# Swaps in a nanobody against a ribosomal protein/NADH dehydrogenase domain-containing protein

The target is a ribosomal protein/NADH dehydrogenase domain-containing protein from Pucciniomycotina.

Target sequence: MASILRSQLPKSVKEIRFQFDSSFKPMNDFIKQTYPKIKSSNPNLPILIRPLNSISEPRCFVRLENGVEKRLGLNLFKSHEEIESNLSNLIQSS

Starting nanobody, numbered sequentially: QVQLVESGGGLVQAGGSLRLSCAASGRTISHYVVGWFRQAPGKEREIVGAILPDGKTTYYADSVRGRVTISRDYAQNTVYLQMNSLKPEDTAVYYCAAGSGFYLGESNPEKEMEYWGQGTQVTVSS

Predicted complex (target, then binder):
Amino acid sequence: MASILRSQLPKSVKEIRFQFDSSFKPMNDFIKQTYPKIKSSNPNLPILIRPLNSISEPRCFVRLENGVEKRLGLNLFKSHEEIESNLSNLIQSS
Amino acid sequence: QVQLVESGGGLVQAGGSLRLSCAASGRTISHYVVGWFRQAPGKEREIVGAILPDGKTTYYADSVRGRVTISRDYAQNTVYLQMNSLKPEDTAVYYCAAGSGFYLGESNPEKEMEYWGQGTQVTVSS
């Protein structure tokens, strides 16, 4: 089943930001397999890809309207599908 | 709009087991991360572990790794903490919490939690 990320996200979602070590395979796969589809459905949503050196917890930040920011550590996920599913749940619980 | 109620606490001898429940009402927590935290007397509250919305991805603190298991029952809107091989050091008030994110950062995942239960006392005697 497709996640909510592959359709138009709520307007309350203002920015998604990923920070990860370039060796973190689930995120590399996410960029290759999933990101283009998310961007196609959300062409005006800033989605920032920030490879960093030597970070211990790859992470995703979702900025919502009114200044609220939600944070999701990614190191528990073994695949790009888990990243997508759990990011989808984060937005749905917001 | 979400209420969390812990139950299952009590007095148990060292080496014993205990199962805590976190029942949610108001609305489903199926999309939420649910965390278990504990606070021993004179100490700061610390994470015990968490279970993500998929019901399979879990995190456990080093101090309890291998001795606890977190599971969820979506139909009952309830999350469980099974604790085995209990030690006196596990004596604390245990809290469940639910939130939309989960981030260890500087070891402060409490910041991601939006709803908290009132807590249940666990006392482990030698």

All structures and binding outcomes here are computed, not measured.

## P to F at position 53

Q: Assume P to F at position 53 is introduced. Is binding predicted to drop?

A: No, it is predicted to rise, and this candidate becomes the template, the design that subsequent swaps build on. In CDR2, proline touches only target N89. Phenylalanine also reaches N86 and L90 on that helix, and its backbone hydrogen-bonds to N86, as does that of binder D54. The broader coverage seems to outweigh some lost CDR1 contacts.

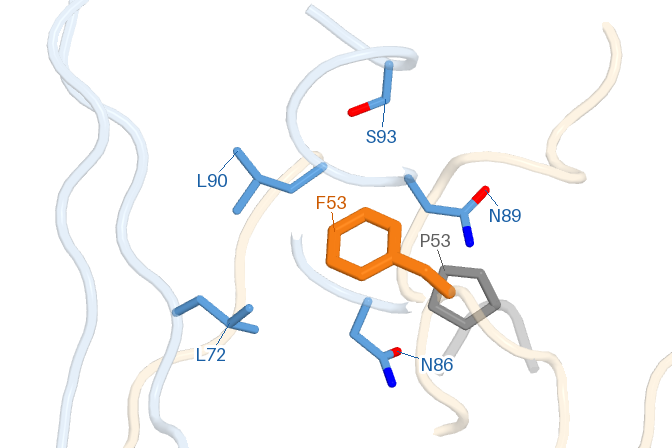
P to F at position 53, with the old side chain gray, the new one orange, and target residues including N86, N89 and L90 blue. The close-ups each come from a single predicted structure, whose polar contacts are dashed; some don't hold up in repeat predictions, and the text doesn't count them.

## S to Y at position 100

Q: I only have budget for candidates predicted to bind better. Does S to Y at position 100 qualify?

A: It doesn't; predicted binding is about flat, so the template stays. This CDR3 serine hydrogen-bonds to target K70, whereas tyrosine rests against K70 and S93 without that bond. Binder E114 also loses its salt bridge to target K70, so gains and losses may cancel.

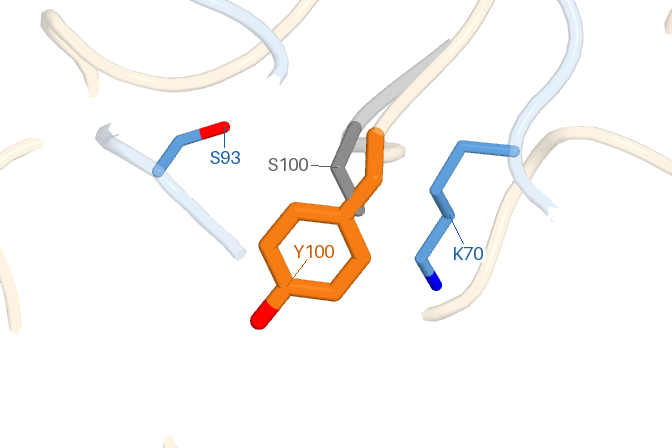
S to Y at position 100, beside target K70 and S93.

## Y to N at position 103

Q: Which way does predicted affinity move with Y to N at position 103?

A: Sharply downward, and the swap is discarded. The CDR3 tyrosine lies against target E57, R59 and R71 and hydrogen-bonds to R59. The candidate cannot be placed reliably, but asparagine is plausibly too small to span those long side chains.

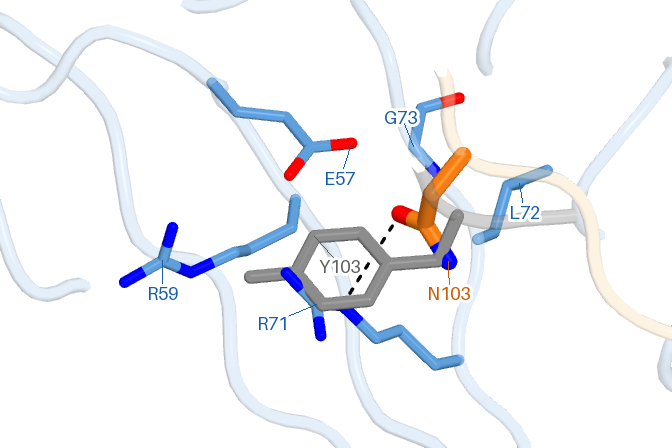
Y to N at position 103, near target E57, R59 and R71.

## L to F at position 104

Q: Does L to F at position 104 improve complementarity with the target?

A: Yes, modelled binding improves, making this the template. Both residues hydrogen-bond through the CDR3 backbone to target loop residue E57, but phenylalanine also presses against it, and binder Y103 now reaches target F61. This closer fit apparently outweighs losing the salt bridge from binder E114 to target K70.

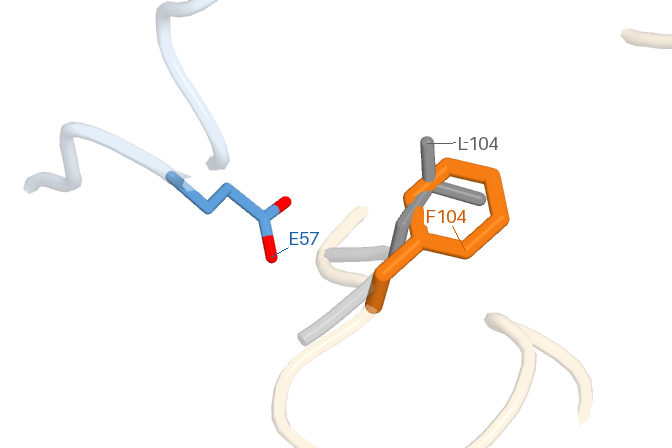
L to F at position 104, beside target E57.

## S to Y at position 100, with F104 present

Q: Suppose S to Y at position 100 is made on this template. Is binding predicted to drop?

A: No, it is predicted to stay roughly level, and serine remains. Tyrosine again adds target S93 to the existing K70 contact, while binder H31 trades a hydrogen bond with target N89 for one with S93. This looks like an even exchange.

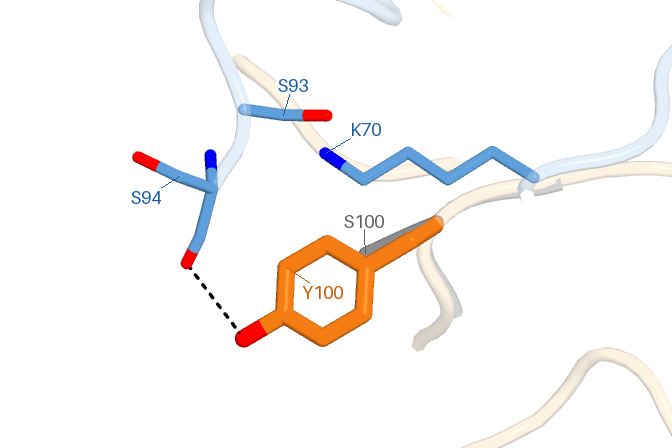
S to Y at position 100, near target K70, S93 and S94.

## F to H at position 104

Q: If only predicted improvements fit my budget, does F to H at position 104 qualify?

A: It doesn't; computed binding falls steeply, so phenylalanine stays. Histidine only grazes target E57, losing the backbone hydrogen bond, and binder Y103 slips off target F61. Since leucine and phenylalanine both do better, hydrophobicity probably matters more here than having a ring.

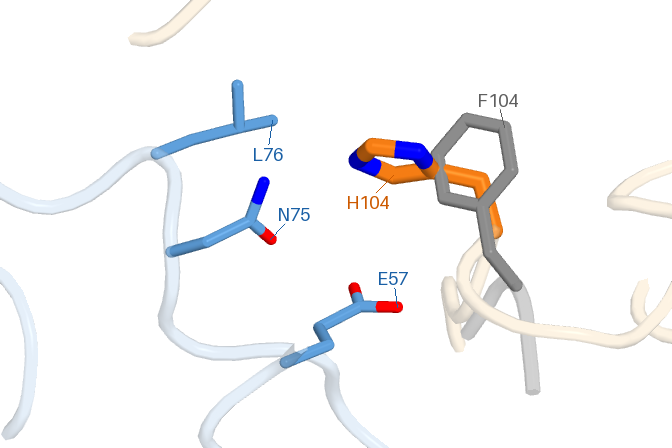
F to H at position 104, with target E57, N75 and L76.

## Y to N at position 59

Q: Where does predicted affinity go with Y to N at position 59?

A: Far downward, leaving the template unchanged. This CDR2 tyrosine leans on target loop residue L76. Asparagine gives no trustworthy complex, though a short polar side chain would likely cover a leucine poorly.

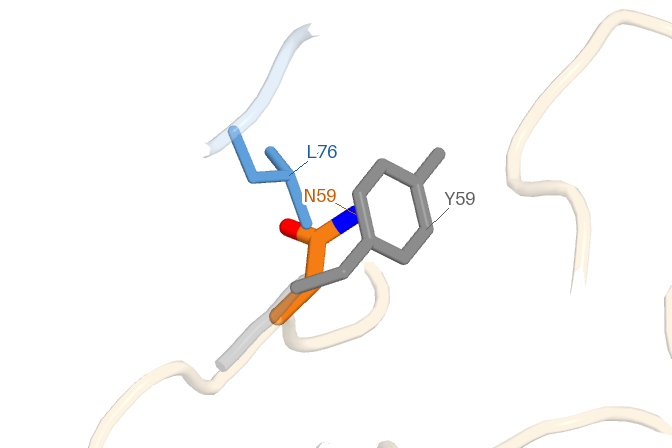
Y to N at position 59, beside target L76.

## G to D at position 101

Q: Does G to D at position 101 improve the fit at the interface?

A: No, predicted binding is much worse, and glycine is kept. Glycine hardly meets target R71, while aspartate touches target K70 and R71, forming a salt bridge with R71 and a hydrogen bond to its backbone. However, binder L52 and T57 leave target L76, and binder S100 leaves target K70. Making room for a side chain in this part of CDR3 may displace the binder.

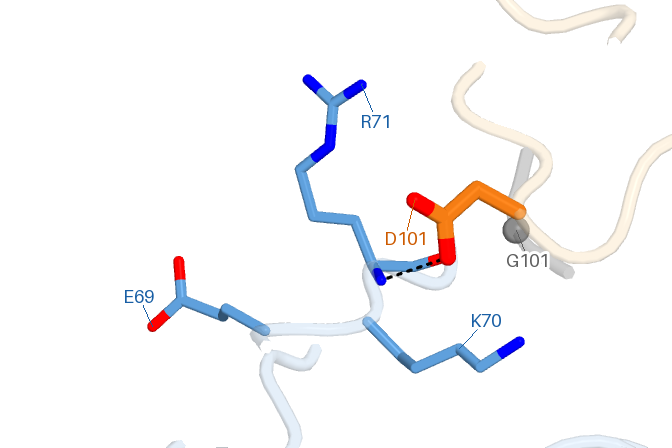
G to D at position 101, near target E69, K70 and R71.

## Y to S at position 103

Q: Assume Y to S at position 103 is introduced. Is binding predicted to drop?

A: Yes, a large drop is predicted, so tyrosine stays. Serine hydrogen-bonds to target E57 and still touches R71, but abandons R59 and F61. Binder E112 also loses its salt bridge to target R71. A small polar group apparently cannot replace the ring's broad surface.

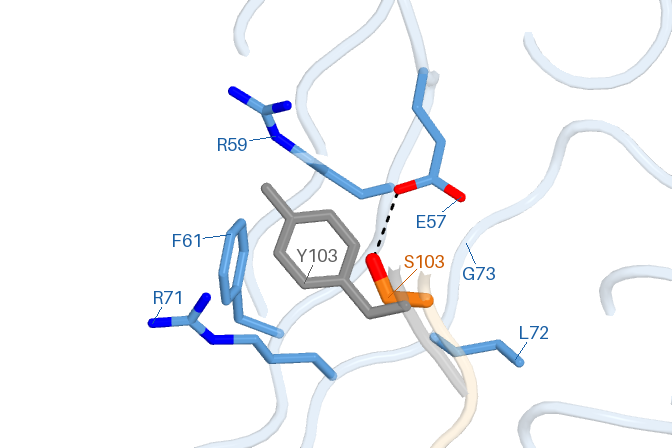
Y to S at position 103, with target E57, R59, F61 and R71.

## T to N at position 57, S to Y at position 100, F to H at position 104

Q: My budget covers only predicted gains. Does combining T to N at position 57, S to Y at position 100 and F to H at position 104 qualify?

A: It doesn't; expected binding is far weaker, and the template stands. In CDR2, N57 keeps target F77 but loses L76. Binder Y100 adds target S93, and binder H104 leaves target E57 to hydrogen-bond with N75. Histidine is the likeliest cause, given its effect alone.

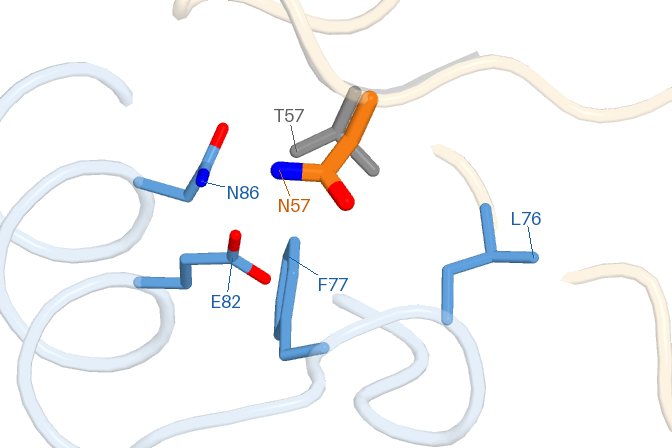
T to N at position 57, near target L76 and F77.

## F to L at position 53

Q: Which direction does modelled affinity take with F to L at position 53?

A: Steeply downward, so phenylalanine remains. Its ring spans target L72 on a strand and N86, N89 and L90 on the helix, while the leucine candidate has no dependable placement. With proline also inferior, this site seems to need aromatic size and shape beyond simple hydrophobicity.

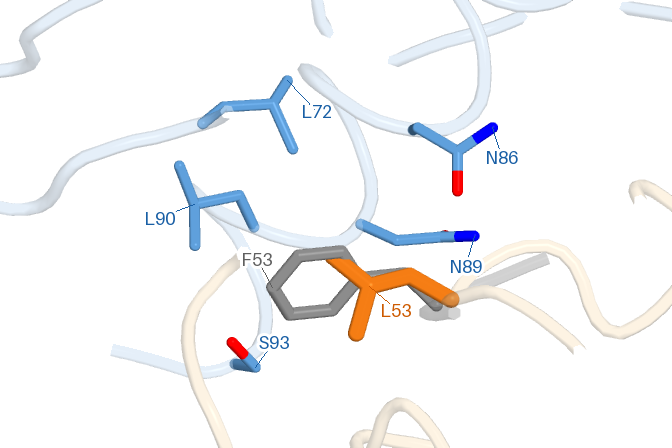
F to L at position 53, with target L72, N86, N89 and L90.

## D to A at position 54, S to Y at position 100, F to H at position 104

Q: Do D to A at position 54, S to Y at position 100 and F to H at position 104 together improve complementarity?

A: No, predicted binding worsens greatly, and none is kept. In the template, binder D54 hydrogen-bonds to target N86 through both backbone and side chain, and alanine lacks that polar side chain. The new contacts are too uncertain to read, and H104 alone could explain the decline.

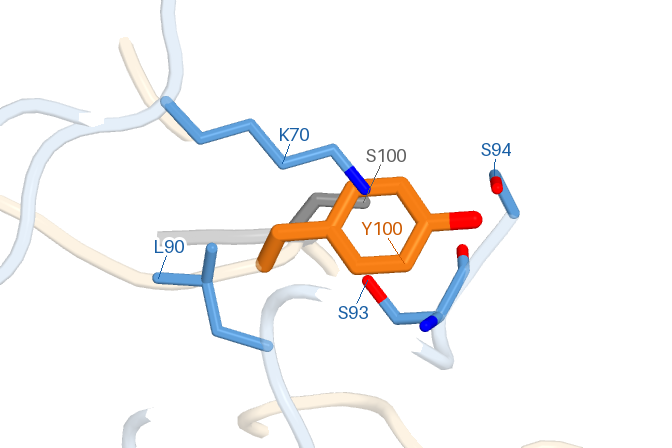
S to Y at position 100, with the candidate laid onto the template's pose near target K70, L90 and S93.

## Y to L at position 32, F to L at position 53, Y to E at position 103

Q: Suppose Y to L at position 32, F to L at position 53 and Y to E at position 103 are combined. Is binding predicted to drop?

A: Yes, it is predicted to fall heavily, and the template is retained. Y32 in CDR1 only brushes target S93, but binder F53 and Y103 both make broad contacts. No reliable complex emerges; losing those two rings is a plausible cause, though the swaps' shares cannot be separated.

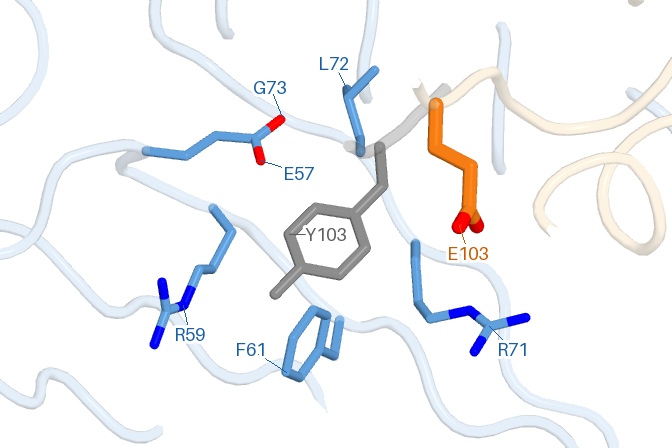
Y to E at position 103, with the candidate laid onto the template's pose near target E57, R59, F61 and R71.

## Y to F at position 103

Q: I can afford only predicted improvements. Does Y to F at position 103 make the cut?

A: It doesn't; computed binding is essentially flat, so tyrosine stays. Phenylalanine preserves the contacts with target E57, R59, F61 and R71. Alongside the asparagine and serine results, this suggests that the ring matters and the hydroxyl is dispensable.

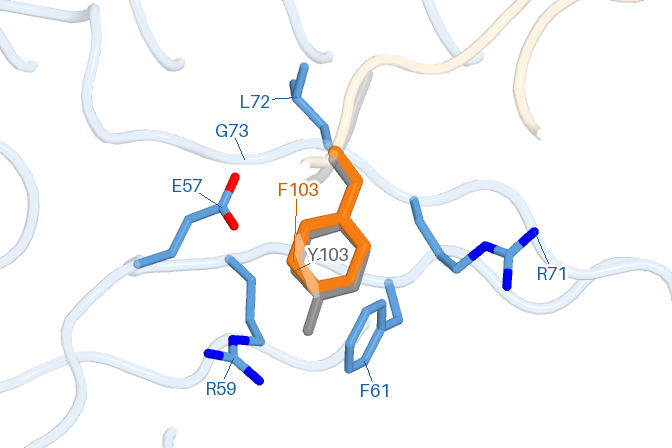
Y to F at position 103, with target E57, R59, F61 and R71.

## T to N at position 57, S to Y at position 100, N to G at position 108

Q: Which way does predicted affinity move with T to N at position 57, S to Y at position 100 and N to G at position 108?

A: Upward, and all three enter the template. Binder N57 keeps target F77 but loses L76, binder Y100 adds target S93, and binder H31 loses its hydrogen bond to target N89. Position 108 makes no lasting target contact before or after. These contacts do not explain the gain. Glycine might let CDR3 bend more comfortably, but no single swap can be credited.

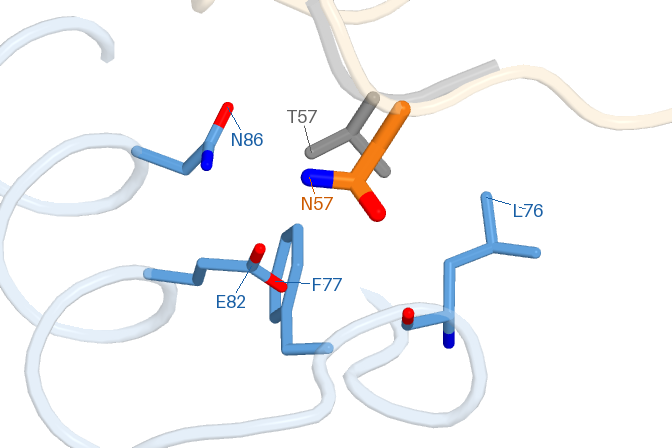
T to N at position 57, near target L76, F77, E82 and N86.

## R to L at position 27, N to I at position 57, K to Q at position 111

Q: Do R to L at position 27, N to I at position 57 and K to Q at position 111 improve complementarity?

A: No, modelled binding is about unchanged, and the template stays. Isoleucine extends from target F77 to L76 and E82. Meanwhile, leucine in CDR1 forfeits arginine's hydrogen bond to the target S93 backbone, glutamine in CDR3 loses lysine's faint touch on target R71, and binder D54 lets go of target N86. Added packing may balance the lost polar contacts.

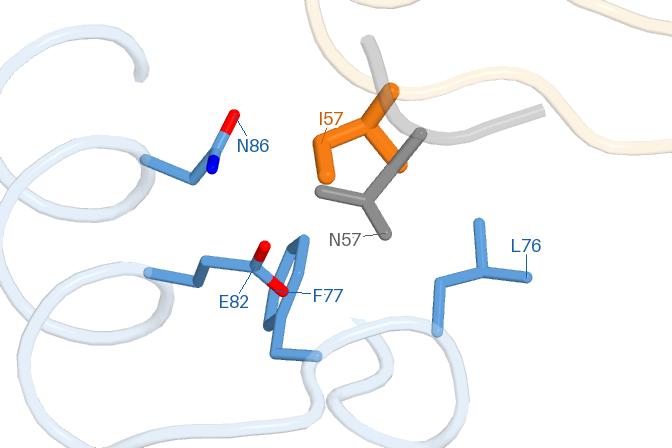
N to I at position 57, near target L76, F77 and E82.

## The resulting design and what the target favors

The best design carries P to F at position 53, T to N at position 57, S to Y at position 100, L to F at position 104 and N to G at position 108. It is predicted to bind far better than the start, with a confidently modelled interface.

Final nanobody: QVQLVESGGGLVQAGGSLRLSCAASGRTISHYVVGWFRQAPGKEREIVGAILFDGKNTYYADSVRGRVTISRDYAQNTVYLQMNSLKPEDTAVYYCAAGYGFYFGESGPEKEMEYWGQGTQVTVSS

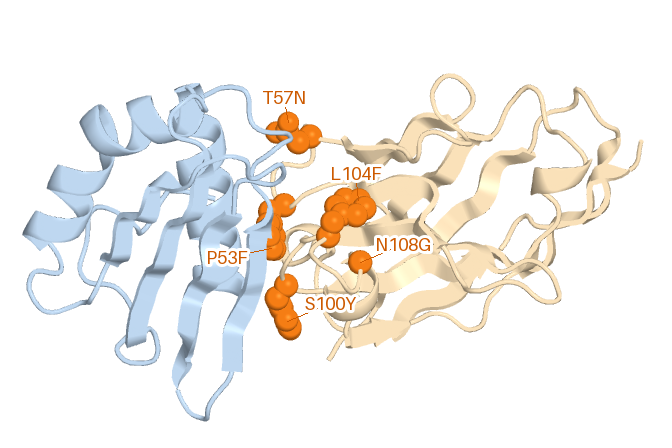
The whole final complex, with the target pale blue, the binder pale orange and side chains that differ from the start as orange spheres.

The predictions favor aromatic side chains at four binder positions: phenylalanine at 53 against the target's N86, N89 and L90, tyrosine at 59 on its L76, tyrosine or phenylalanine at 103 across its E57, R59, F61 and R71, and phenylalanine at 104 on its E57.

Polar contacts surround these rings. Binder F102 pairs backbone to backbone with target R71 and G73, and binder D54 hydrogen-bonds to target N86. Binder E112 and E114 form salt bridges with target R71 and K70, respectively. Binder positions 57 and 100 appear more tolerant, with N57, Y100 and G108 showing a benefit as a set.

The predictions argue against leucine at binder position 53, small polar residues at 59 or 103, and histidine at 104. They also favor keeping glycine at 101, where aspartate does much worse despite its new salt bridge.